Swapping side chains in a minibinder against a lipoyl-binding domain

The starting design is a 93-residue minibinder that lays a strand alongside a strand of its target and rests a helix on a neighboring helix and loops. The target is a lipoyl-binding domain-containing protein from Thermodesulfobacteriota. All structures and binding effects described here come from computation, not from measurement.

Target sequence: MITLIQVPRHAAGLMNRVPKKIRRIILIEWLKKDGEPVDDGEPVVVLNTVKASIEMVSEASGHTFHLLKVGDRVVVGDILGVVADNRAEFLEYKKHNLNNLV

Starting binder sequence: GPVSILDYLSRLRVRLGGGRVLFTMSLADFLDFLDFLVEDLPDEFDPADFDRYFELPGVRPPPDSDAEPDPGAEEAARREIRRHLRRLRRLRQ

This is the structural model for those sequences.
């Protein structure tokens, strides 16, 4: 099963009174390496905004796979990575879901 | 010099929307963030029961401060949060 790691909608509230030219959400750290096992509830990724640090946990058990890298600027709803059963499942996800984003 | 409770870092876990996301920001920024979050609360929410909607697992001095942790800081932060939520509820009416 694929479980998405997405920029949470609540991050929009952290931008509401930030001047547009300095609004940003940056992926600053992966707490799990690409392919690393993860349990439900374990921290996986840290994002920074101007106002806040955002730590997300896994919503499933499996293996963490990265789609974006440290330093990438992101927006609400962007998929940072996935939790999948194995790399074959992740590669199948990429094949069917990211061909339209190039 | 003295450090305002508003400069303390506040950790907030949001239960609204089903996600498990931990935010860390100053208390001042968190009070501002509540202006956004209050729209997800029931119209008749009770500010004294904000723990139904948020977890506040810790409050600490800013990392670049010489201040020692104030043992009353969590209660002071909770008091400021409840005061702010009471203000927001009045504005919704």
């Amino acid at each position: 099963m694929i479980t998405l790691i997405q920029v949470p909608r609540h991050a929009a509230g952290l931008m509401n009174r930030v001047p547009k030219k300095i609004r940003r959400i940056i992926l600053i750290e992966w707490l799990k390496k690409d392919g690393e096992p993860v349990d439900d509830g374990e921290p996986v990724v840290v994002l920074n905004t101007v106002k806040a640090s955002i730590e997300m946990v896994s919503e499933a058990s499996g293996h963490t796979f990265h789609l974006l890298k440290v330093g990438d600027r992101v927006v609400v709803g962007d998929i940072l990575g996935v939790v999948a059963d194995n790399r074959a499942e992740f590669l199948e996800y990429k094949k069917h879901n990211l061909n339209n984003l190039v | 010099g003295p450090v305002s409770i508003l400069d303390y870092l506040s950790r907030l876990r949001v239960r609204l929307g089903g996600g498990r996301v931990l935010f860390t920001m100053s208390l001042a920024d968190f009070l501002d963030f509540l202006d956004f979050l209050v729209e997800d609360l029931p119209d008749e929410f009770d500010p004294a029961d904000f723990d139904r909607y948020f977890e506040l697992p810790g409050v600490r001095p800013p990392p670049d401060s010489d201040a020692e942790p104030d043992p009353g800081a969590e209660e002071a932060a909770r008091r400021e949060i409840r005061r702010h939520l009471r203000r927001l509820r009045r504005l919704r009416q």

In the binder's second strand, Leu22 and Thr24 form backbone hydrogen bonds with target Glu55 and Ser53. Binder Phe23 and Met25 cover target Leu14, and Arg20 forms a salt bridge with target Asp40. The binder's first helix sets Phe33 and Phe36 against the target helix around His10 and Gly13, while its aspartates pair with target Arg9, Arg17 and Lys51. Each mutant is built on, and compared with, the best design so far, called the incumbent.

The first mutant combines G19Q and M25L, and it ranks higher. In the binder's second strand, Gly19 only grazed target Glu59, whereas Gln19 hydrogen-bonds to the backbone of target Gln6. Leu25 keeps methionine's contact with target Ala52 but gives up Leu14. Binder Asp29 also gains a salt bridge to target Lys51, and binder Asp40 a hydrogen bond to target His10. Either swap could account for the gain, and both are carried forward.

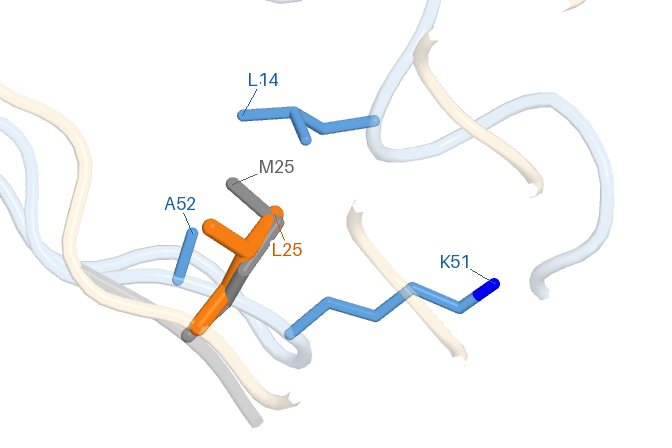
M25L beside target Leu14, Lys51 and Ala52, with the old side chain in gray, the new one in orange and the target residues in blue. Only one of the repeated predictions is pictured each time, with dashes for its possible hydrogen bonds; the description keeps to bonds found in a majority of the models.

F23L, made alone, is computed to be favorable. Leucine touches the same target residues as the ring did, Leu14 and Ile54, so a smaller aliphatic group may simply fit this hydrophobic patch more easily. Nearby, binder Leu16 picks up target Pro8, and Gln19 moves from target Gln6 to Met56 and the backbone of Val57. This mutant becomes the incumbent.

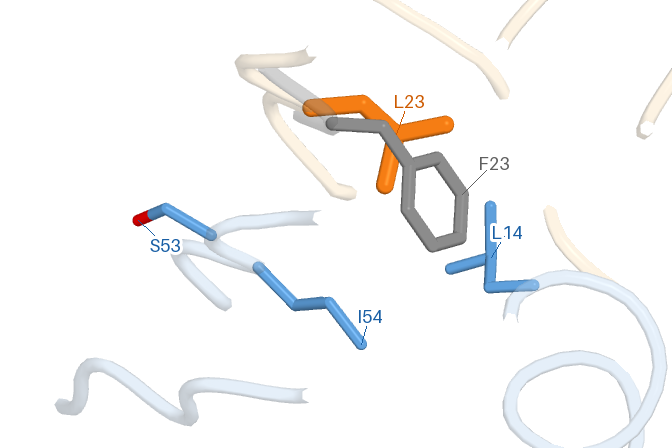
F23L with target Leu14, Ser53 and Ile54.

Pairing G17N with F36E leaves the ranking about level. Binder position 17, in a loop, only brushes the target with either residue. In the helix, Phe36 lay against target His10 and Gly13, and Glu36 instead hydrogen-bonds to target Asn16. The polar contact may offset the lost packing, but neither swap is kept.

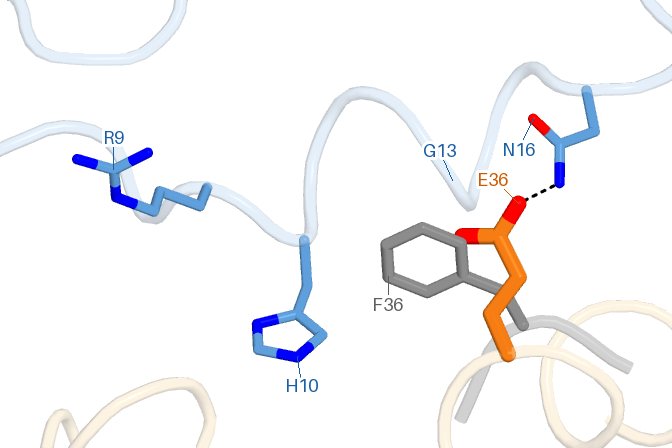
F36E with target Arg9, His10, Gly13 and Asn16.

The V21F mutant ranks lower. Binder Val21 sits in the pairing strand against target Ile54 and Met56. Phenylalanine keeps Ile54 but leaves Met56 for Pro8 and His10. Binder Leu16 loses target Pro8, and Gln19 loses target Met56 and Val57, which suggests that the ring gains its contacts by displacing its neighbors.

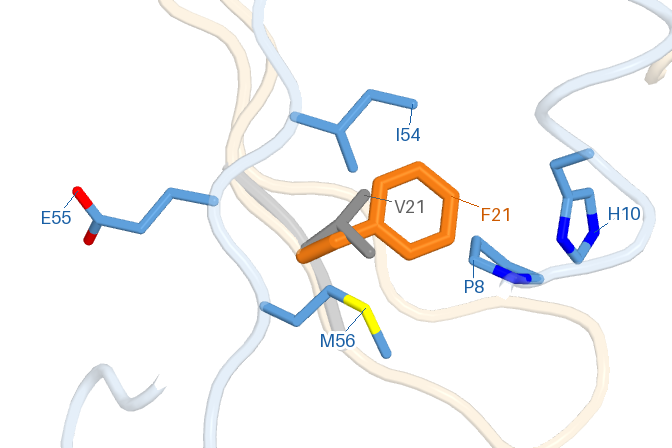
V21F among target Pro8, His10, Ile54, Glu55 and Met56.

Together, D29W and D40Q are computed to be unfavorable. Both remove a negative charge from the binder's helix. Trp29 still leans on target Lys51 but cannot form a salt bridge. Gln40 scarcely reaches target His10, and loses the aspartate's hydrogen bond to it and its salt bridge to target Arg9. Poorer charge matching is a plausible cause, though this mutant cannot apportion it.

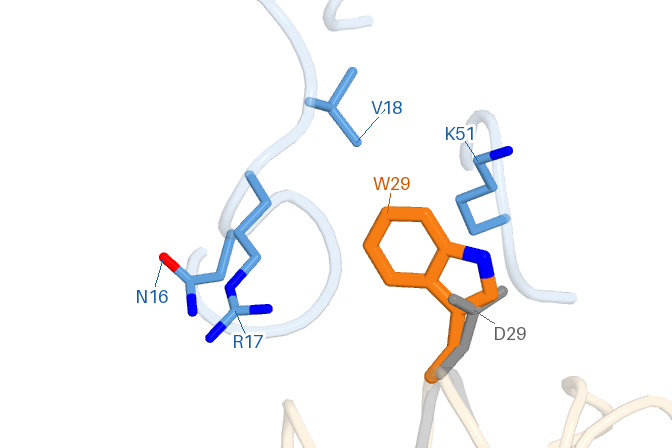
D29W near target Asn16, Arg17, Val18 and Lys51.

With L22Y, the design ranks lower. Tyrosine preserves the strand's backbone hydrogen bond and side-chain contact with target Glu55, and also reaches target Val57. Binder Arg11 gains a salt bridge to target Glu55 as well. The contacts do not explain the decline, a reminder that touching more of the target need not help.

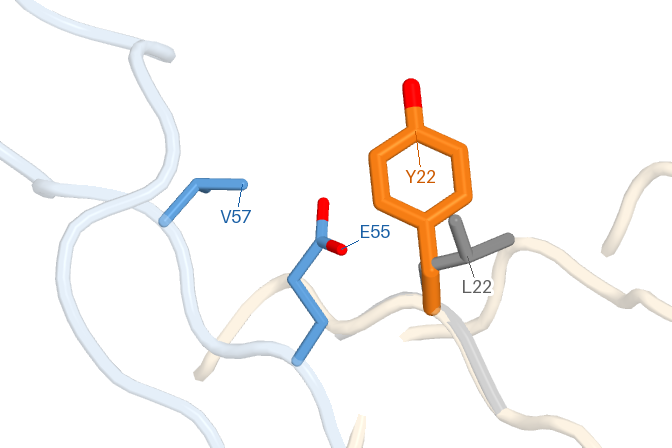
L22Y with target Glu55 and Val57.

Q19W with D32E ranks far lower, and the complex can no longer be modelled reliably. In the incumbent, binder Gln19 meets target Met56 and the backbone of Val57, while Asp32 forms a salt bridge with target Arg17. Tryptophan may be too bulky for the strand, or the longer glutamate may misplace its charge, but the two effects cannot be separated.

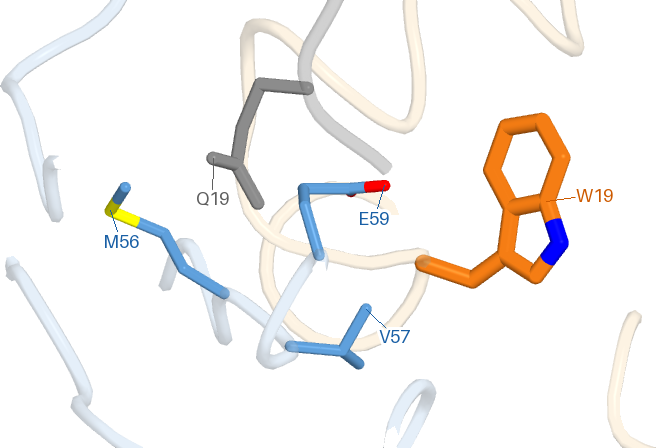
Q19W laid onto the incumbent's pose, near target Met56, Val57 and Glu59.

The single swap L16H is computed to be strongly unfavorable. From the binder's first strand, Leu16 covers target Pro8 and His10, and histidine retains only His10. The adjoining strand shifts too: binder Gln19 returns to target Gln6, and Arg20 loses its backbone hydrogen bond with target Val57. A polar ring seems a poor substitute for leucine's nonpolar surface here.

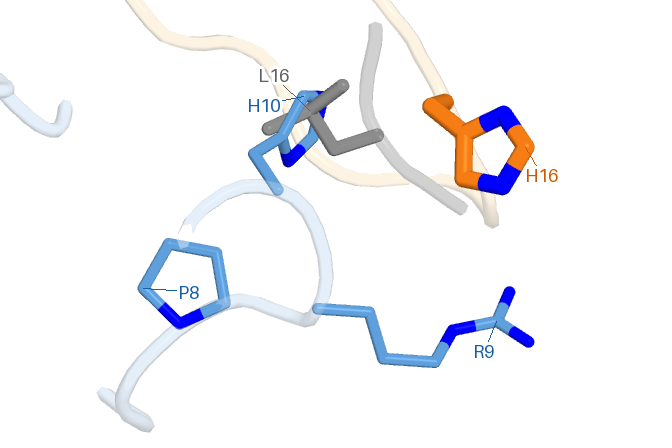
L16H with target Pro8, Arg9 and His10.

A mutant carrying L16G and D40N also ranks far lower. Neither new residue holds a steady contact, so the binder loses Leu16's packing on target Pro8 and His10, along with its own Asp40's bonds to target Arg9 and His10. Glycine removes the side chain and may loosen the strand. The result agrees with a need for leucine at position 16, although D40N could contribute.

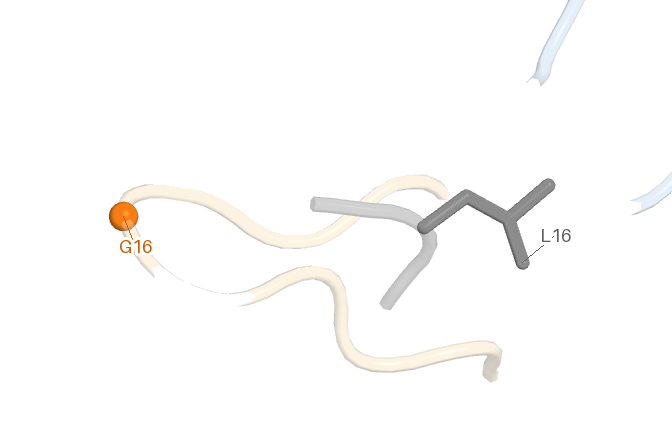
L16G, with the incumbent binder laid onto the new pose and no target residue near enough to draw.

Combining L23S and D35E is computed to be highly unfavorable, and no trustworthy pose emerges. Serine is small and polar, and would probably leave target Leu14 and Ile54 poorly covered. Glutamate keeps the charge with which binder Asp35 paired with target Arg17, but extends its reach. The loss of leucine is the likelier cause on chemical grounds, though it is not tested alone.

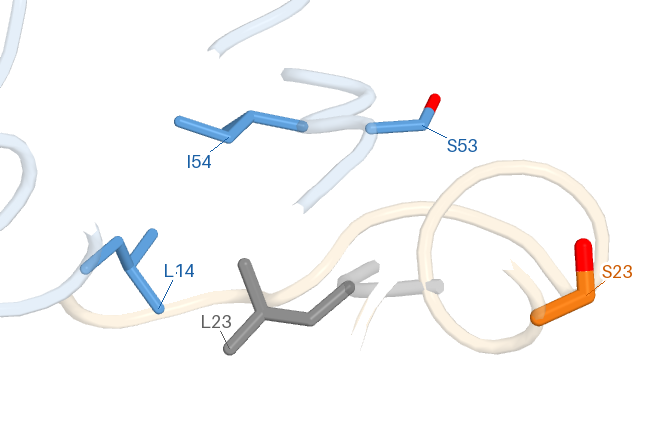
L23S laid onto the incumbent's pose, beside target Leu14, Ser53 and Ile54.

R20H and T24N, both in the pairing strand, send the ranking far lower. Binder Arg20 forms salt bridges with target Asp40 and Glu59, lies along Val57 and hydrogen-bonds to the backbone of Val57 and Ser58. His20 keeps only a hydrogen bond from its own backbone to target Glu59. Asn24 maintains the pairing with target Ser53 and adds hydrogen bonds to Ser53 and Glu55. These additions apparently cannot make up for losing a long, positive side chain at an acidic patch.

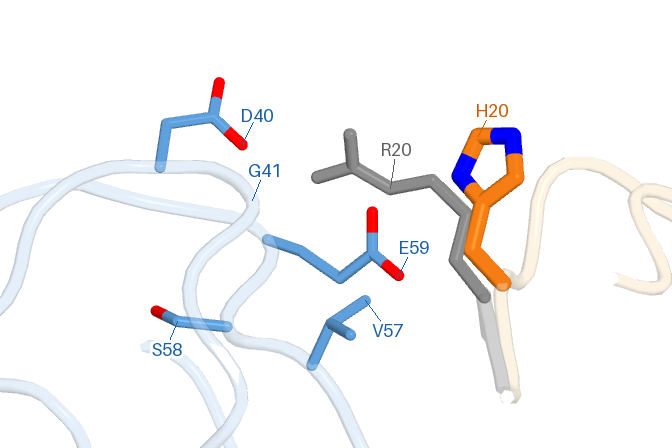
R20H with target Asp40, Gly41, Val57, Ser58 and Glu59.

On its own, D29Q ranks lower. Glutamine still rests on target Lys51, but the salt bridge is gone and the other contacts are unchanged. Tryptophan lost the same bridge earlier, so the charge at binder position 29 appears to be what matters.

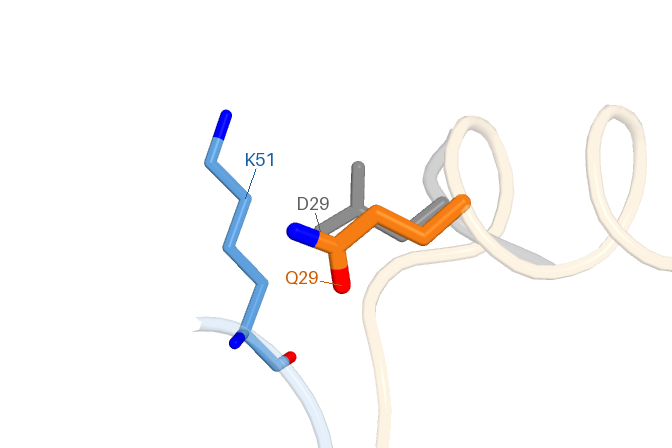
D29Q beside target Lys51.

V21F returns with P61A, and the pair is computed to be unfavorable. Binder position 61 is in a loop and has no lasting target contact with either residue. Phe21 again leaves target Met56 and reaches His10, and binder Leu16 and Gln19 lose the same contacts as before. Since V21F alone ranked lower, the ring is probably responsible.

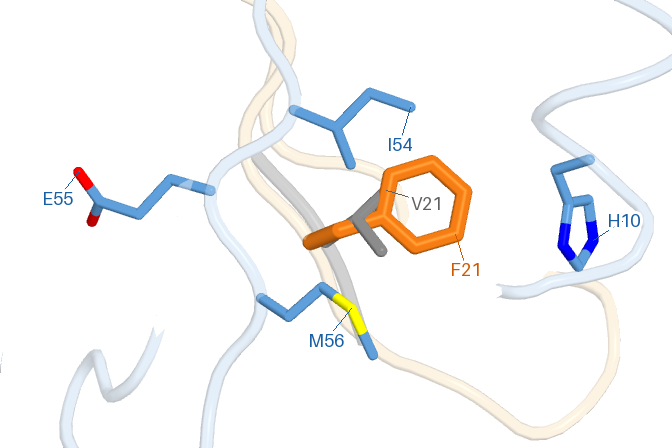
V21F, from the mutant that also carries P61A, with target His10, Ile54, Glu55 and Met56.

The adjacent swaps V21I and L22P rank far lower, leaving the binder's placement uncertain. Isoleucine is a modest enlargement of the valine facing target Ile54 and Met56. Proline, however, lacks an amide hydrogen and distorts strands, and it falls where the binder's backbone pairs with target Glu55. Broken pairing is the likely explanation, so little can be concluded about isoleucine.

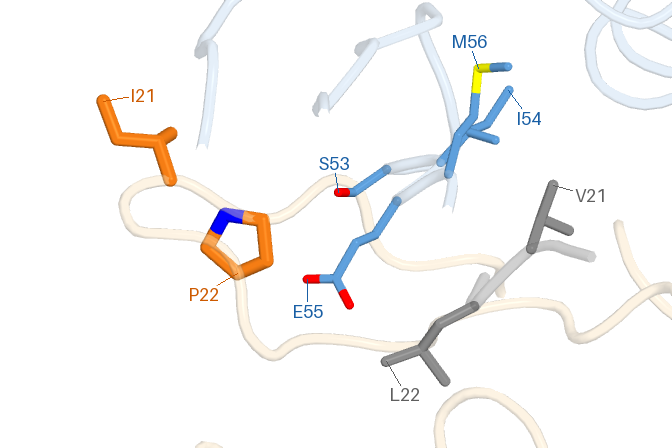
V21I and L22P laid onto the incumbent's pose, along target Ser53, Ile54, Glu55 and Met56.

For Q19R with D40N, the ranking is essentially unchanged. Arg19 hydrogen-bonds to target Gln6 in place of glutamine's contacts with Met56 and Val57. Asn40 lets go of target Arg9 and His10, while binder Asp32 gains a salt bridge to target Lys51. Binder Asp40 thus looks dispensable in this setting, which points toward L16G as the larger problem in the earlier pair. The incumbent stays.

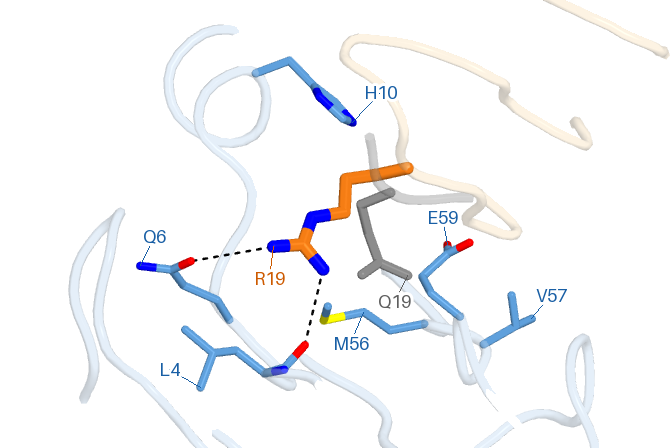
Q19R with target Leu4, Gln6, His10, Met56, Val57 and Glu59.

L41F together with P57E ranks higher. In the loop after the binder's first helix, Leu41 had no steady contact, but Phe41 lies against target Arg9 and His10. Binder position 57, in the third strand, makes no stable contact before or after. Binder Glu44 takes over the salt bridge to target Arg9 from binder Asp40, while Phe36 gains target Ala12 and Leu37 reaches target His10. An aromatic ring suits the flat faces of arginine and histidine, although Glu57 might help indirectly through the fold. Both swaps are kept.

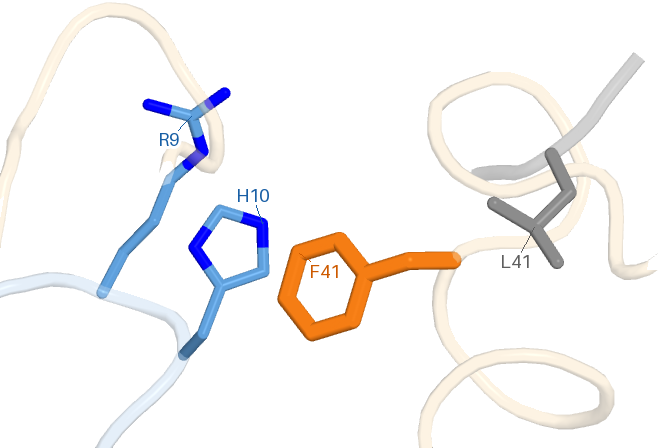
L41F with target Arg9 and His10, with the previous binder laid onto the new pose.

This mutant is the best overall. It carries G19Q, F23L, M25L, L41F and P57E, ranks far higher than the starting design and has a confidently predicted interface.

Final binder sequence: GPVSILDYLSRLRVRLGGQRVLLTLSLADFLDFLDFLVEDFPDEFDPADFDRYFELEGVRPPPDSDAEPDPGAEEAARREIRRHLRRLRRLRQ

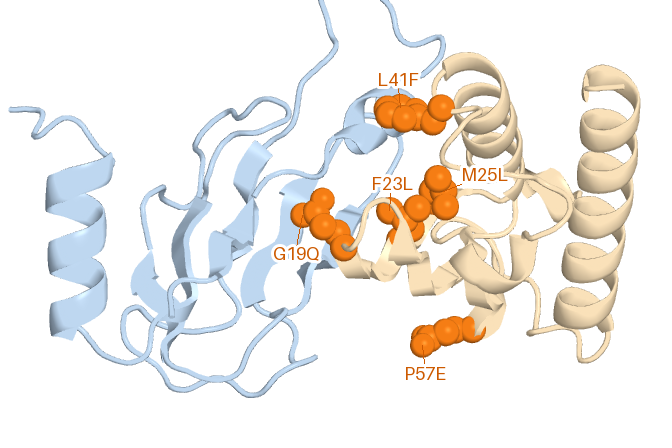
The final complex, with the target in pale blue, the binder in pale orange and the side chains that differ from the start as orange spheres.

Against this target, the predictions favor a binder strand whose positions 22 and 24 pair with the backbone of target Glu55 and Ser53, lined with moderately sized aliphatic side chains. Val21 suits target Ile54 and Met56, Leu23 suits target Leu14 and Ile54, and leucine is preferred at binder positions 16 and 22. Aromatic rings are better placed against the target helix, where binder Phe33, Phe36 and Phe41 sit. Gln19, Leu25, Phe41 and Glu57 each arrived in a favorable pair, so their separate worth is unknown.

The predictions also favor matched charges: arginine at binder position 20 for target Asp40 and Glu59, and aspartate at position 29 for target Lys51, with further acidic residues facing target Arg17 and Arg9. They argue against histidine at binder position 16, rings at 21 to 23 and a neutral residue at 29. On the less direct evidence of paired swaps, they also disfavor glycine at 16, histidine at 20, proline at 22 and serine at 23.